# Mutating a minibinder against a DUF4952 domain-containing protein

The binder covered a patch of strands and short loops on its target, a DUF4952 domain-containing protein from Flavobacteriaceae. An exposed strand edge offered backbone hydrogen bonds and hydrophobic side chains, and beside it lay a glutamate and two adjacent cysteines. All structures and binding effects described here were computed rather than measured, and may be mistaken.

Target sequence: MNSILKYILLSFTVLIFGFSNEFVNSKTELKCNLLEAYAKTHKELEFVKCEEVKNSQIIYRATYRVRGNKSKIVEDFLKENYGMGNLKWACCGWDNAGVYGQFEHPEFEKIDSYCSAVISMFASGEKIDKSKNTINLEHDRDKIEYFTVTVELIIT

Starting binder: RRRRDVYRVRYSPDDDTIQLQPAEIDEDDVEDIIARARNHRLAAGIEAVFSPDGKKLYFTRGGEDYMVNL

Modelled complex:
Amino acid sequence: MNSILKYILLSFTVLIFGFSNEFVNSKTELKCNLLEAYAKTHKELEFVKCEEVKNSQIIYRATYRVRGNKSKIVEDFLKENYGMGNLKWACCGWDNAGVYGQFEHPEFEKIDSYCSAVISMFASGEKIDKSKNTINLEHDRDKIEYFTVTVELIIT
Amino acid sequence: RRRRDVYRVRYSPDDDTIQLQPAEIDEDDVEDIIARARNHRLAAGIEAVFSPDGKKLYFTRGGEDYMVNL
């Protein structure tokens, strides 16, 4: 069976919905570059942005990127330091397959007693070719320009 | 009133591509599939997975594979 179905069956996006005490301190009380401020970072990780996410669990989302030809080094760094899983190819790209990195820091207690940072890493291999109405799939991590690393500060 | 771009898709293993063909599908069914996928409440016989960047949903319905831009 060579249908796209094989590529769909293994992906699982973990959406955590929970009830929490939502009293969130201003983002000005925590530094936005979460890895640099509260953890270890890596020279190949480029900080892209931080966003305040107003929902019941996620407070901040810090976004980083790494070039595809350096993605293995960063994957290993995140595994060794934060317990993230290996990246796996599943429908249309690479991701950490539901095994997230995690860290805590005493400063997070300013927001909530049950607050931690959760790390994911992913890249789409999808290259849209509008002239042919196709999506070309690039499996070679070295040829994917950037992988994304997301660090989300979450109340559990 | 926003219509979504929905495609029937076919994977071509010889050149590792997904062929896209515009599809006519009941818009209410598509919105229901998207909502259920976001809440992890898909019905039996419907499989769906988000693209890695979250911008697309791939799903199977009635033995056919589809993709919708989100």

The binder had 70 residues, so every higher number belongs to the target. At the start, D16, I18 and L20 in its second strand paired backbone to backbone with target L137, I135 and N133. Binder K56 and Y58 met E126, while V49, P52 and Y58 gathered around C91 and C92. The starting model also showed contacts with the target's I4, Y7 and I8. Each design was built on and compared with the reference, meaning the best design so far.

## K56R

Changing K56 to arginine in the binder's fourth strand gave a design expected to be a stronger binder. Lysine had formed a salt bridge with target E126 and rested against I135. Arginine kept the bridge and lay against I128 instead, while binder Y11 eased away from L137. The broad guanidinium group may pair better with this carboxylate. This design became the reference.

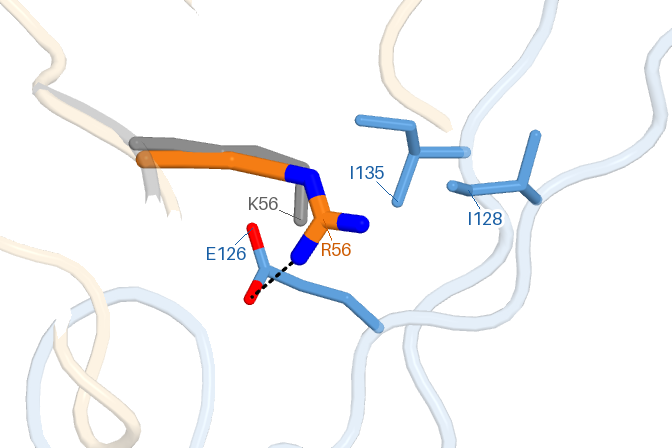
K56R, with the old side chain in gray, the new one in orange, and target E126, I128 and I135 in blue. Dashes in these pictures mark polar contacts in a single prediction; the discussion ignores those that don't recur across predictions.

## D16N

With D16N in the second strand, a weaker binder was expected. Asparagine preserved the backbone pairing with target L137 and added a hydrogen bond to that backbone, but lost aspartate's packing against L137 and its hydrogen bond to H139. The binder also shifted. A carboxylate was probably the better partner for the histidine, and D16 stayed.

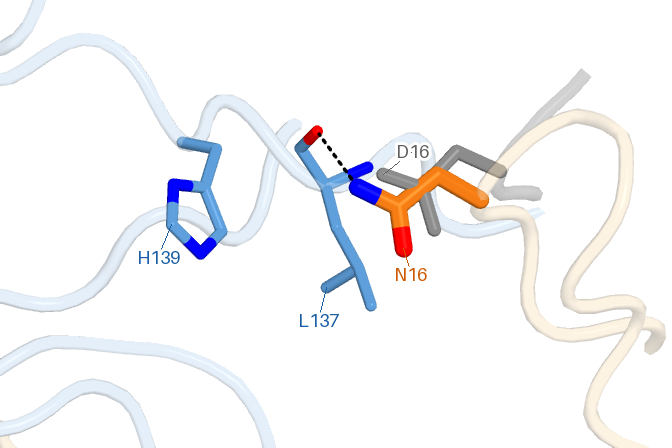
D16N beside target L137 and H139.

## R56Q

Glutamine at position 56 was expected to make a much weaker binder. It only grazed target E126, giving up the salt bridge and the contact with I128. Since lysine and arginine both formed that bridge, positive charge appeared to matter here. The reference kept R56.

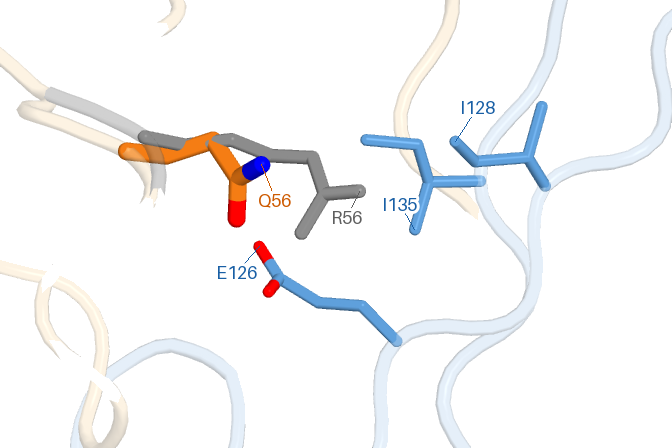
R56Q with target E126, I128 and I135.

## Y11F and P52E

This design combined Y11F in the first strand with P52E in a loop, and was expected to be a far weaker binder. F11 pressed against target L137 and H139, where tyrosine had only skimmed L137. Proline had fitted against C92, G93 and S124, whereas glutamate scarcely reached S124, and the binder sat differently on the target. Losing the rigid proline is a plausible cause, though the mutations were not separated. Neither was kept.

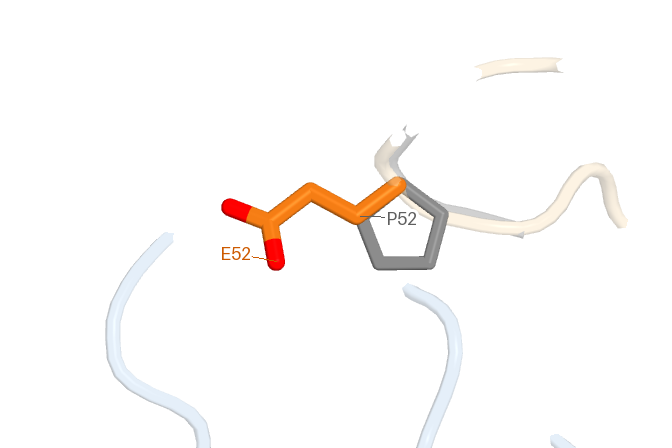
P52E, with the old binder laid onto the new pose.

## I18L and Y58H

Pairing I18L in the second strand with Y58H in the fourth led to the prediction of a much weaker binder. Leucine retained isoleucine's contacts and added packing against target I135. Histidine still touched both cysteines and hydrogen-bonded to E126, but lacked tyrosine's packing against that glutamate. The smaller ring may have filled the site less well, although this design alone could not assign the loss. Both mutations were dropped.

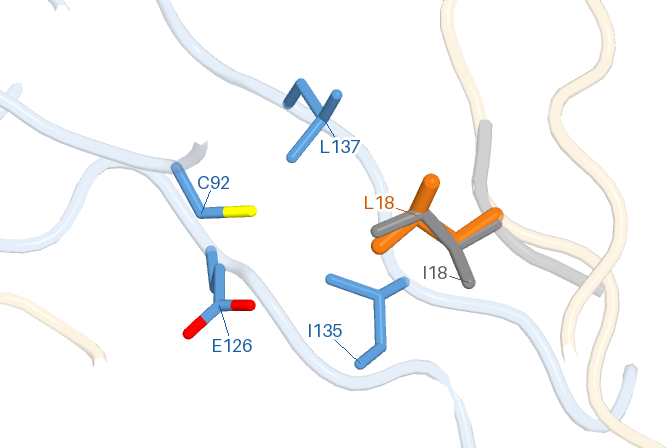
I18L with target C92, E126, I135 and L137.

## V9A

Trimming V9 to alanine in the first strand left expected binding about the same. Valine had touched the target's I4 in the starting model, but here neither side chain held a steady contact. The reference was unchanged.

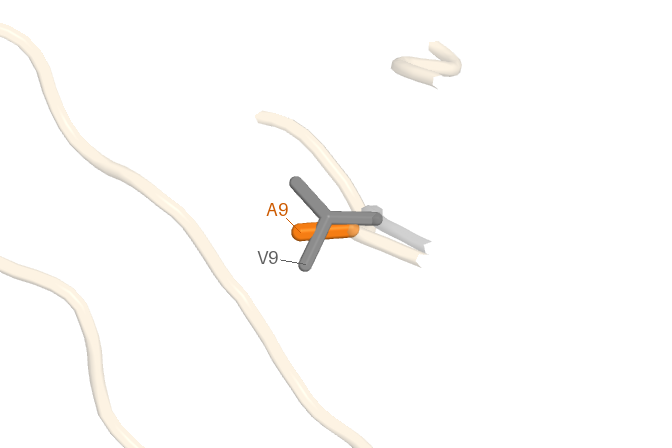
V9A in the binder.

## Y7N

The binder's Y7N, also in the first strand, was expected to yield a comparable binder. Neither the aromatic ring nor the small amide consistently reached the target, and the mutation was not kept.

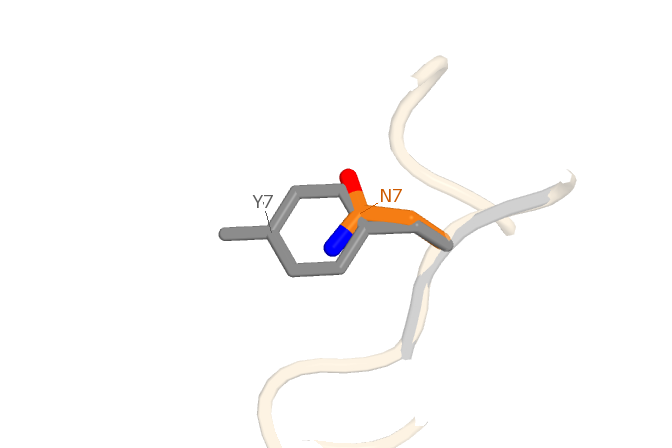
Y7N in the binder.

## Y11V

A valine in place of Y11 was expected to produce a weaker binder. Tyrosine's light touch on target L137 disappeared, and binder D16 lost its packing there and its hydrogen bond to H139, which binder D15 engaged instead. The ring may have helped position this end of the paired strand, so the cost could have been indirect. Y11 remained.

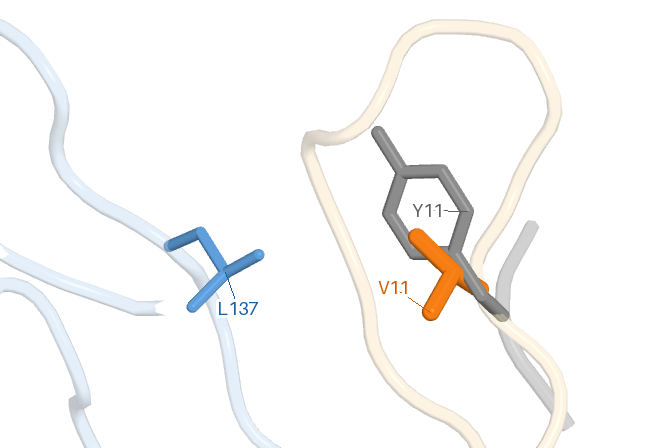
Y11V near target L137.

## V49Q and S51T

The design carrying V49Q in the third strand and S51T in the following loop was expected to be a stronger binder. Valine had rested on target C91, while glutamine only brushed A90 and C91. Threonine added faint contacts with both cysteines to serine's faint one with E126.

Nearby, binder P52 moved from C92 and S124 onto W94 and D95, and Y58 stopped packing against E126. Proline often sits well against tryptophan, so a reseated loop may explain the gain, but neither mutation can take the credit alone. Both entered the reference.

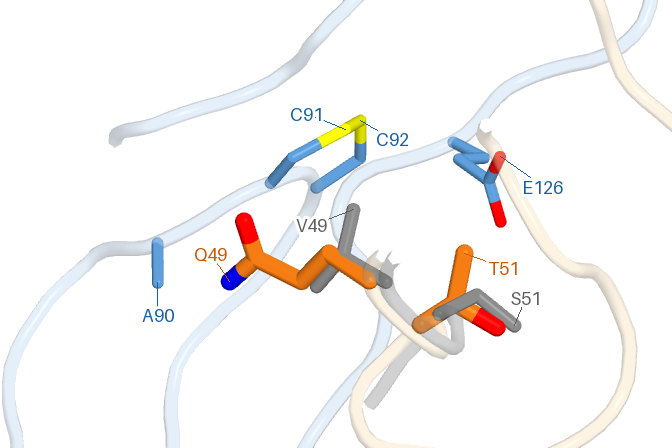
V49Q and S51T with target A90, C91, C92 and E126.

## Q21D

Q21D, in the second strand, made no appreciable difference to predicted binding. The position lay just beyond the paired segment, and neither residue had a steady target partner. Q21 was retained.

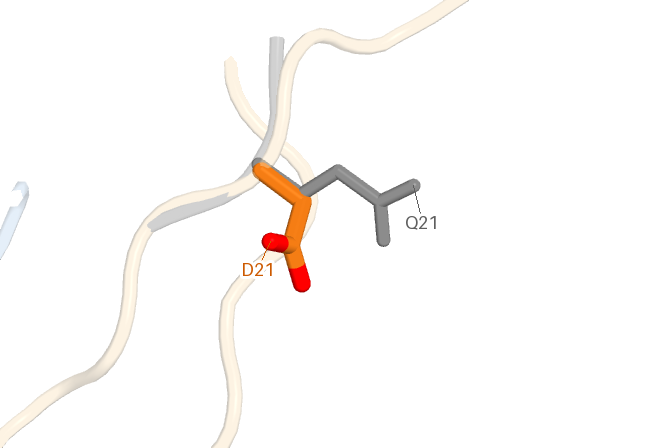
Q21D in the binder.

## D15K and Q21D

Combining the loop mutation D15K with Q21D gave a binder expected to be about as strong as the reference. Neither position engaged the target before or after. Binder Q19 gained hydrogen bonds to the backbone of K132 and N133 without evident benefit, and the pair was set aside.

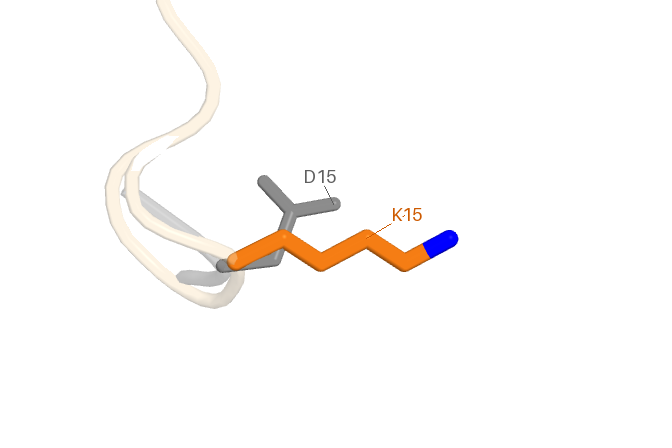
D15K in the binder.

## R10T

An equivalent binder was expected from R10T in the first strand. The mutation removed a positive charge, but neither residue made a lasting target contact. It was not carried forward.

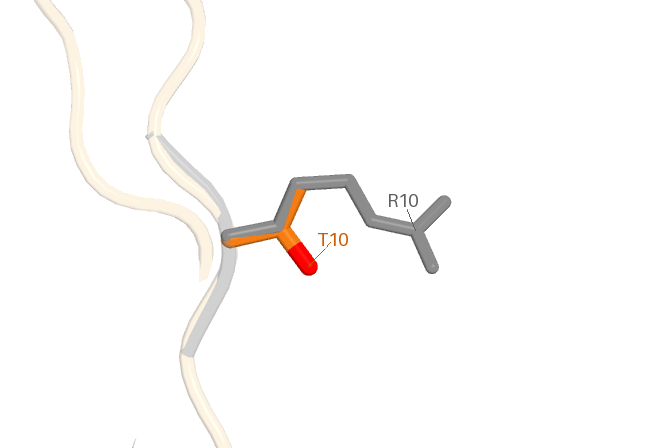
R10T, with the old binder laid onto the new pose.

## T51F

Phenylalanine at loop position 51 was expected to give a far weaker binder. Threonine had lightly touched target C91, C92 and E126, whereas the variant could not be placed reliably, leaving its contacts unknown. A space that accepted serine and threonine was probably too tight for a phenyl ring. T51 stayed.

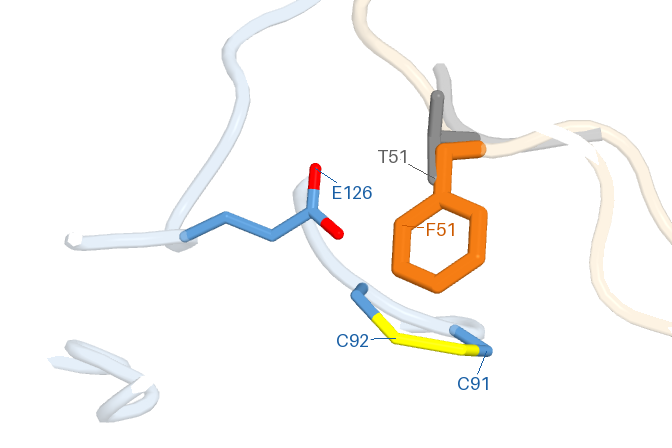
T51F laid onto the earlier design's pose, with target C91, C92 and E126.

## A44P

With A44P, predicted binding was essentially unchanged. Proline restricts the backbone, but this loop position had no stable target contact in either form. The reference stood.

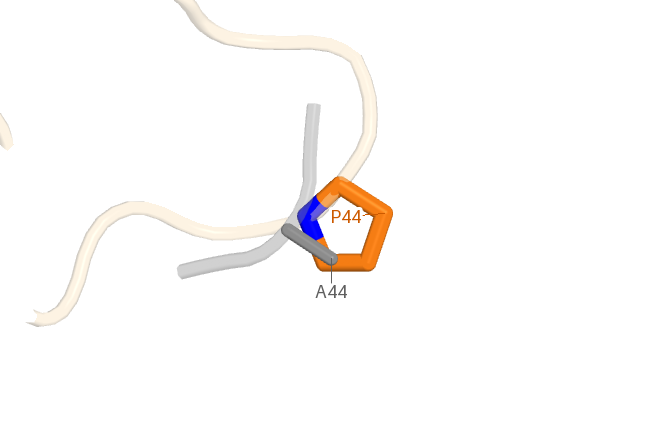
A44P in the binder.

## D5L

The loop mutation D5L was expected to make neither a stronger nor a weaker binder. Leucine, like aspartate, found no steady partner on the target and was not adopted.

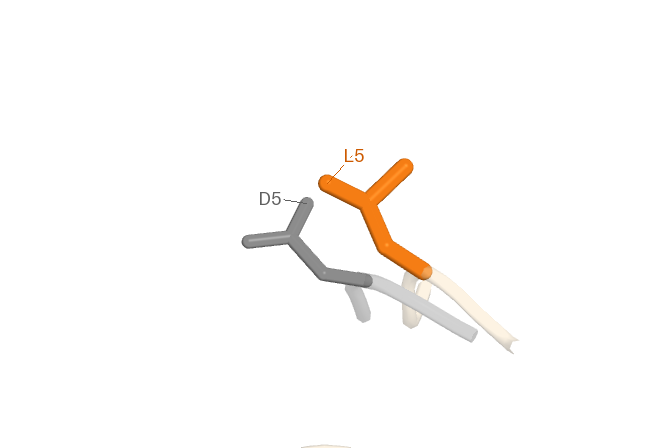
D5L in the binder.

## D53H

Replacing loop residue D53 with histidine was expected to leave a weaker binder. Both side chains lay against target F122 and S124, and histidine removed a negative charge close to E126, which might have seemed helpful. However, binder P52 lost its contact with W94. The fit of the loop may have outweighed any relief of repulsion, and D53 was kept.

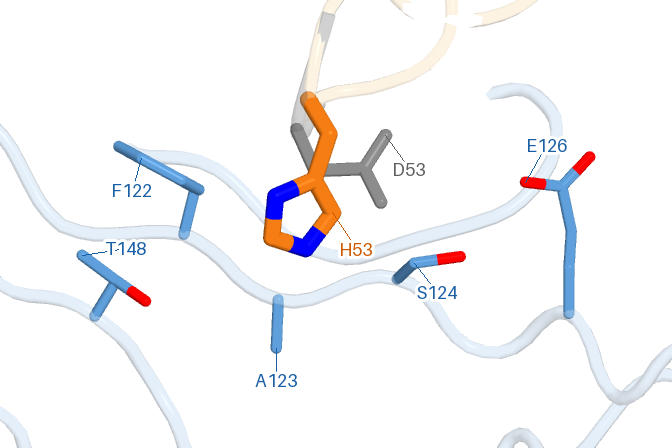
D53H with target F122, A123, S124, E126 and T148.

## V9A on the updated reference

Repeated with Q49 and T51 present, V9A was again expected to give a similar binder. Position 9 still lacked a steady contact. Binder T17 traded its T134 contact and N136 hydrogen bond for packing against N136. V9 remained.

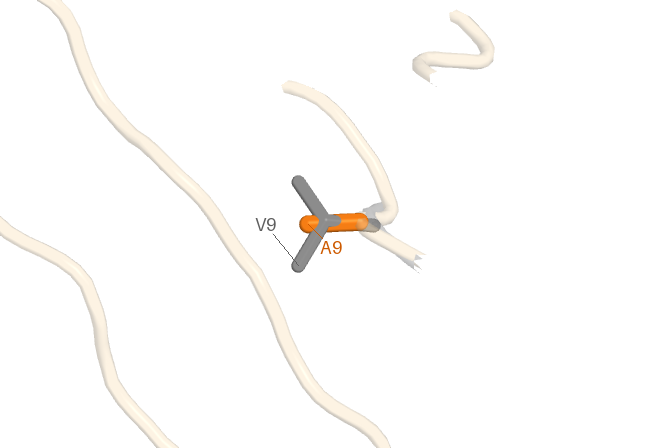
V9A in the binder.

## I18L

On its own, I18L left the expected binding strength about level. Leucine kept the backbone bond to target I135 and the contact with L137, and also leaned on I135. This tolerance pointed to Y58H as the likelier cause of the earlier pair's loss, although the reference had since changed. I18 was retained.

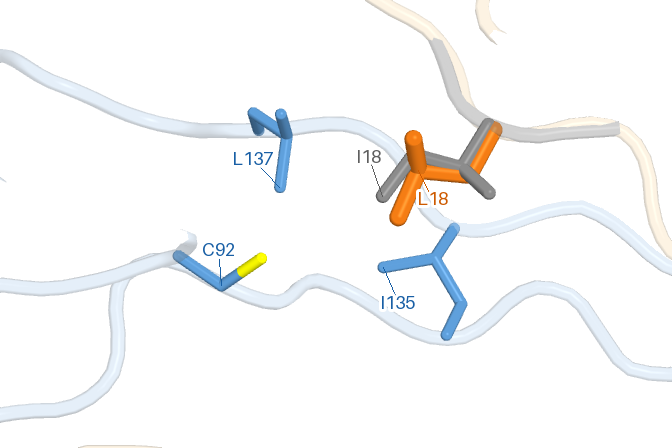
I18L with target C92, I135 and L137.

## D5L and D15K

Together, D5L and D15K were expected to give a binder on a par with the reference. They made it more positive, but neither loop position held a target contact before or after. Neither was kept.

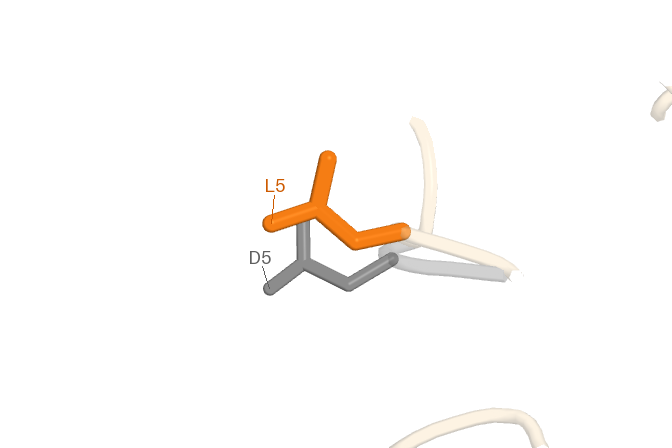
D5L, with the old binder laid onto the new pose.

## The final design

The best design overall carried K56R, V49Q and S51T. It was expected to be a stronger binder than the start, and its interface was modelled with confidence.

Final binder: RRRRDVYRVRYSPDDDTIQLQPAEIDEDDVEDIIARARNHRLAAGIEAQFTPDGKRLYFTRGGEDYMVNL

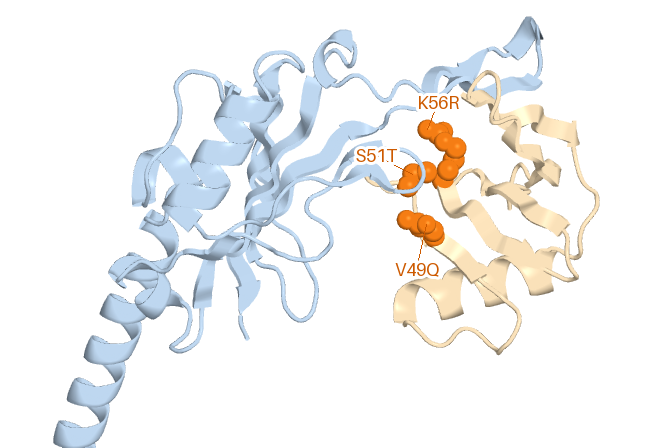
The final complex, with the target in pale blue, the binder in pale orange, and side chains that differ from the start as orange spheres.

## What this target wants from a binder

The predictions favored a binder strand paired with target N133, I135 and L137. Along it, they favored aspartate at 16 for H139 and accepted isoleucine or leucine at 18, while L20, never varied, covered N133 to I135. Nearby, tyrosine at 11 fared better than valine.

Around target E126, they favored a positive side chain at binder position 56, preferably arginine, and probably tyrosine at 58 beside the cysteines. The preferred loop had a small residue at 51, proline at 52 against W94, and aspartate at 53 against F122 and S124. Q49 and T51 were supported only as a pair.

The predictions argued against neutralizing position 16 or 56, putting a bulky ring at 51, or placing histidine at 53. Mutations at positions without target contact brought no expected gain.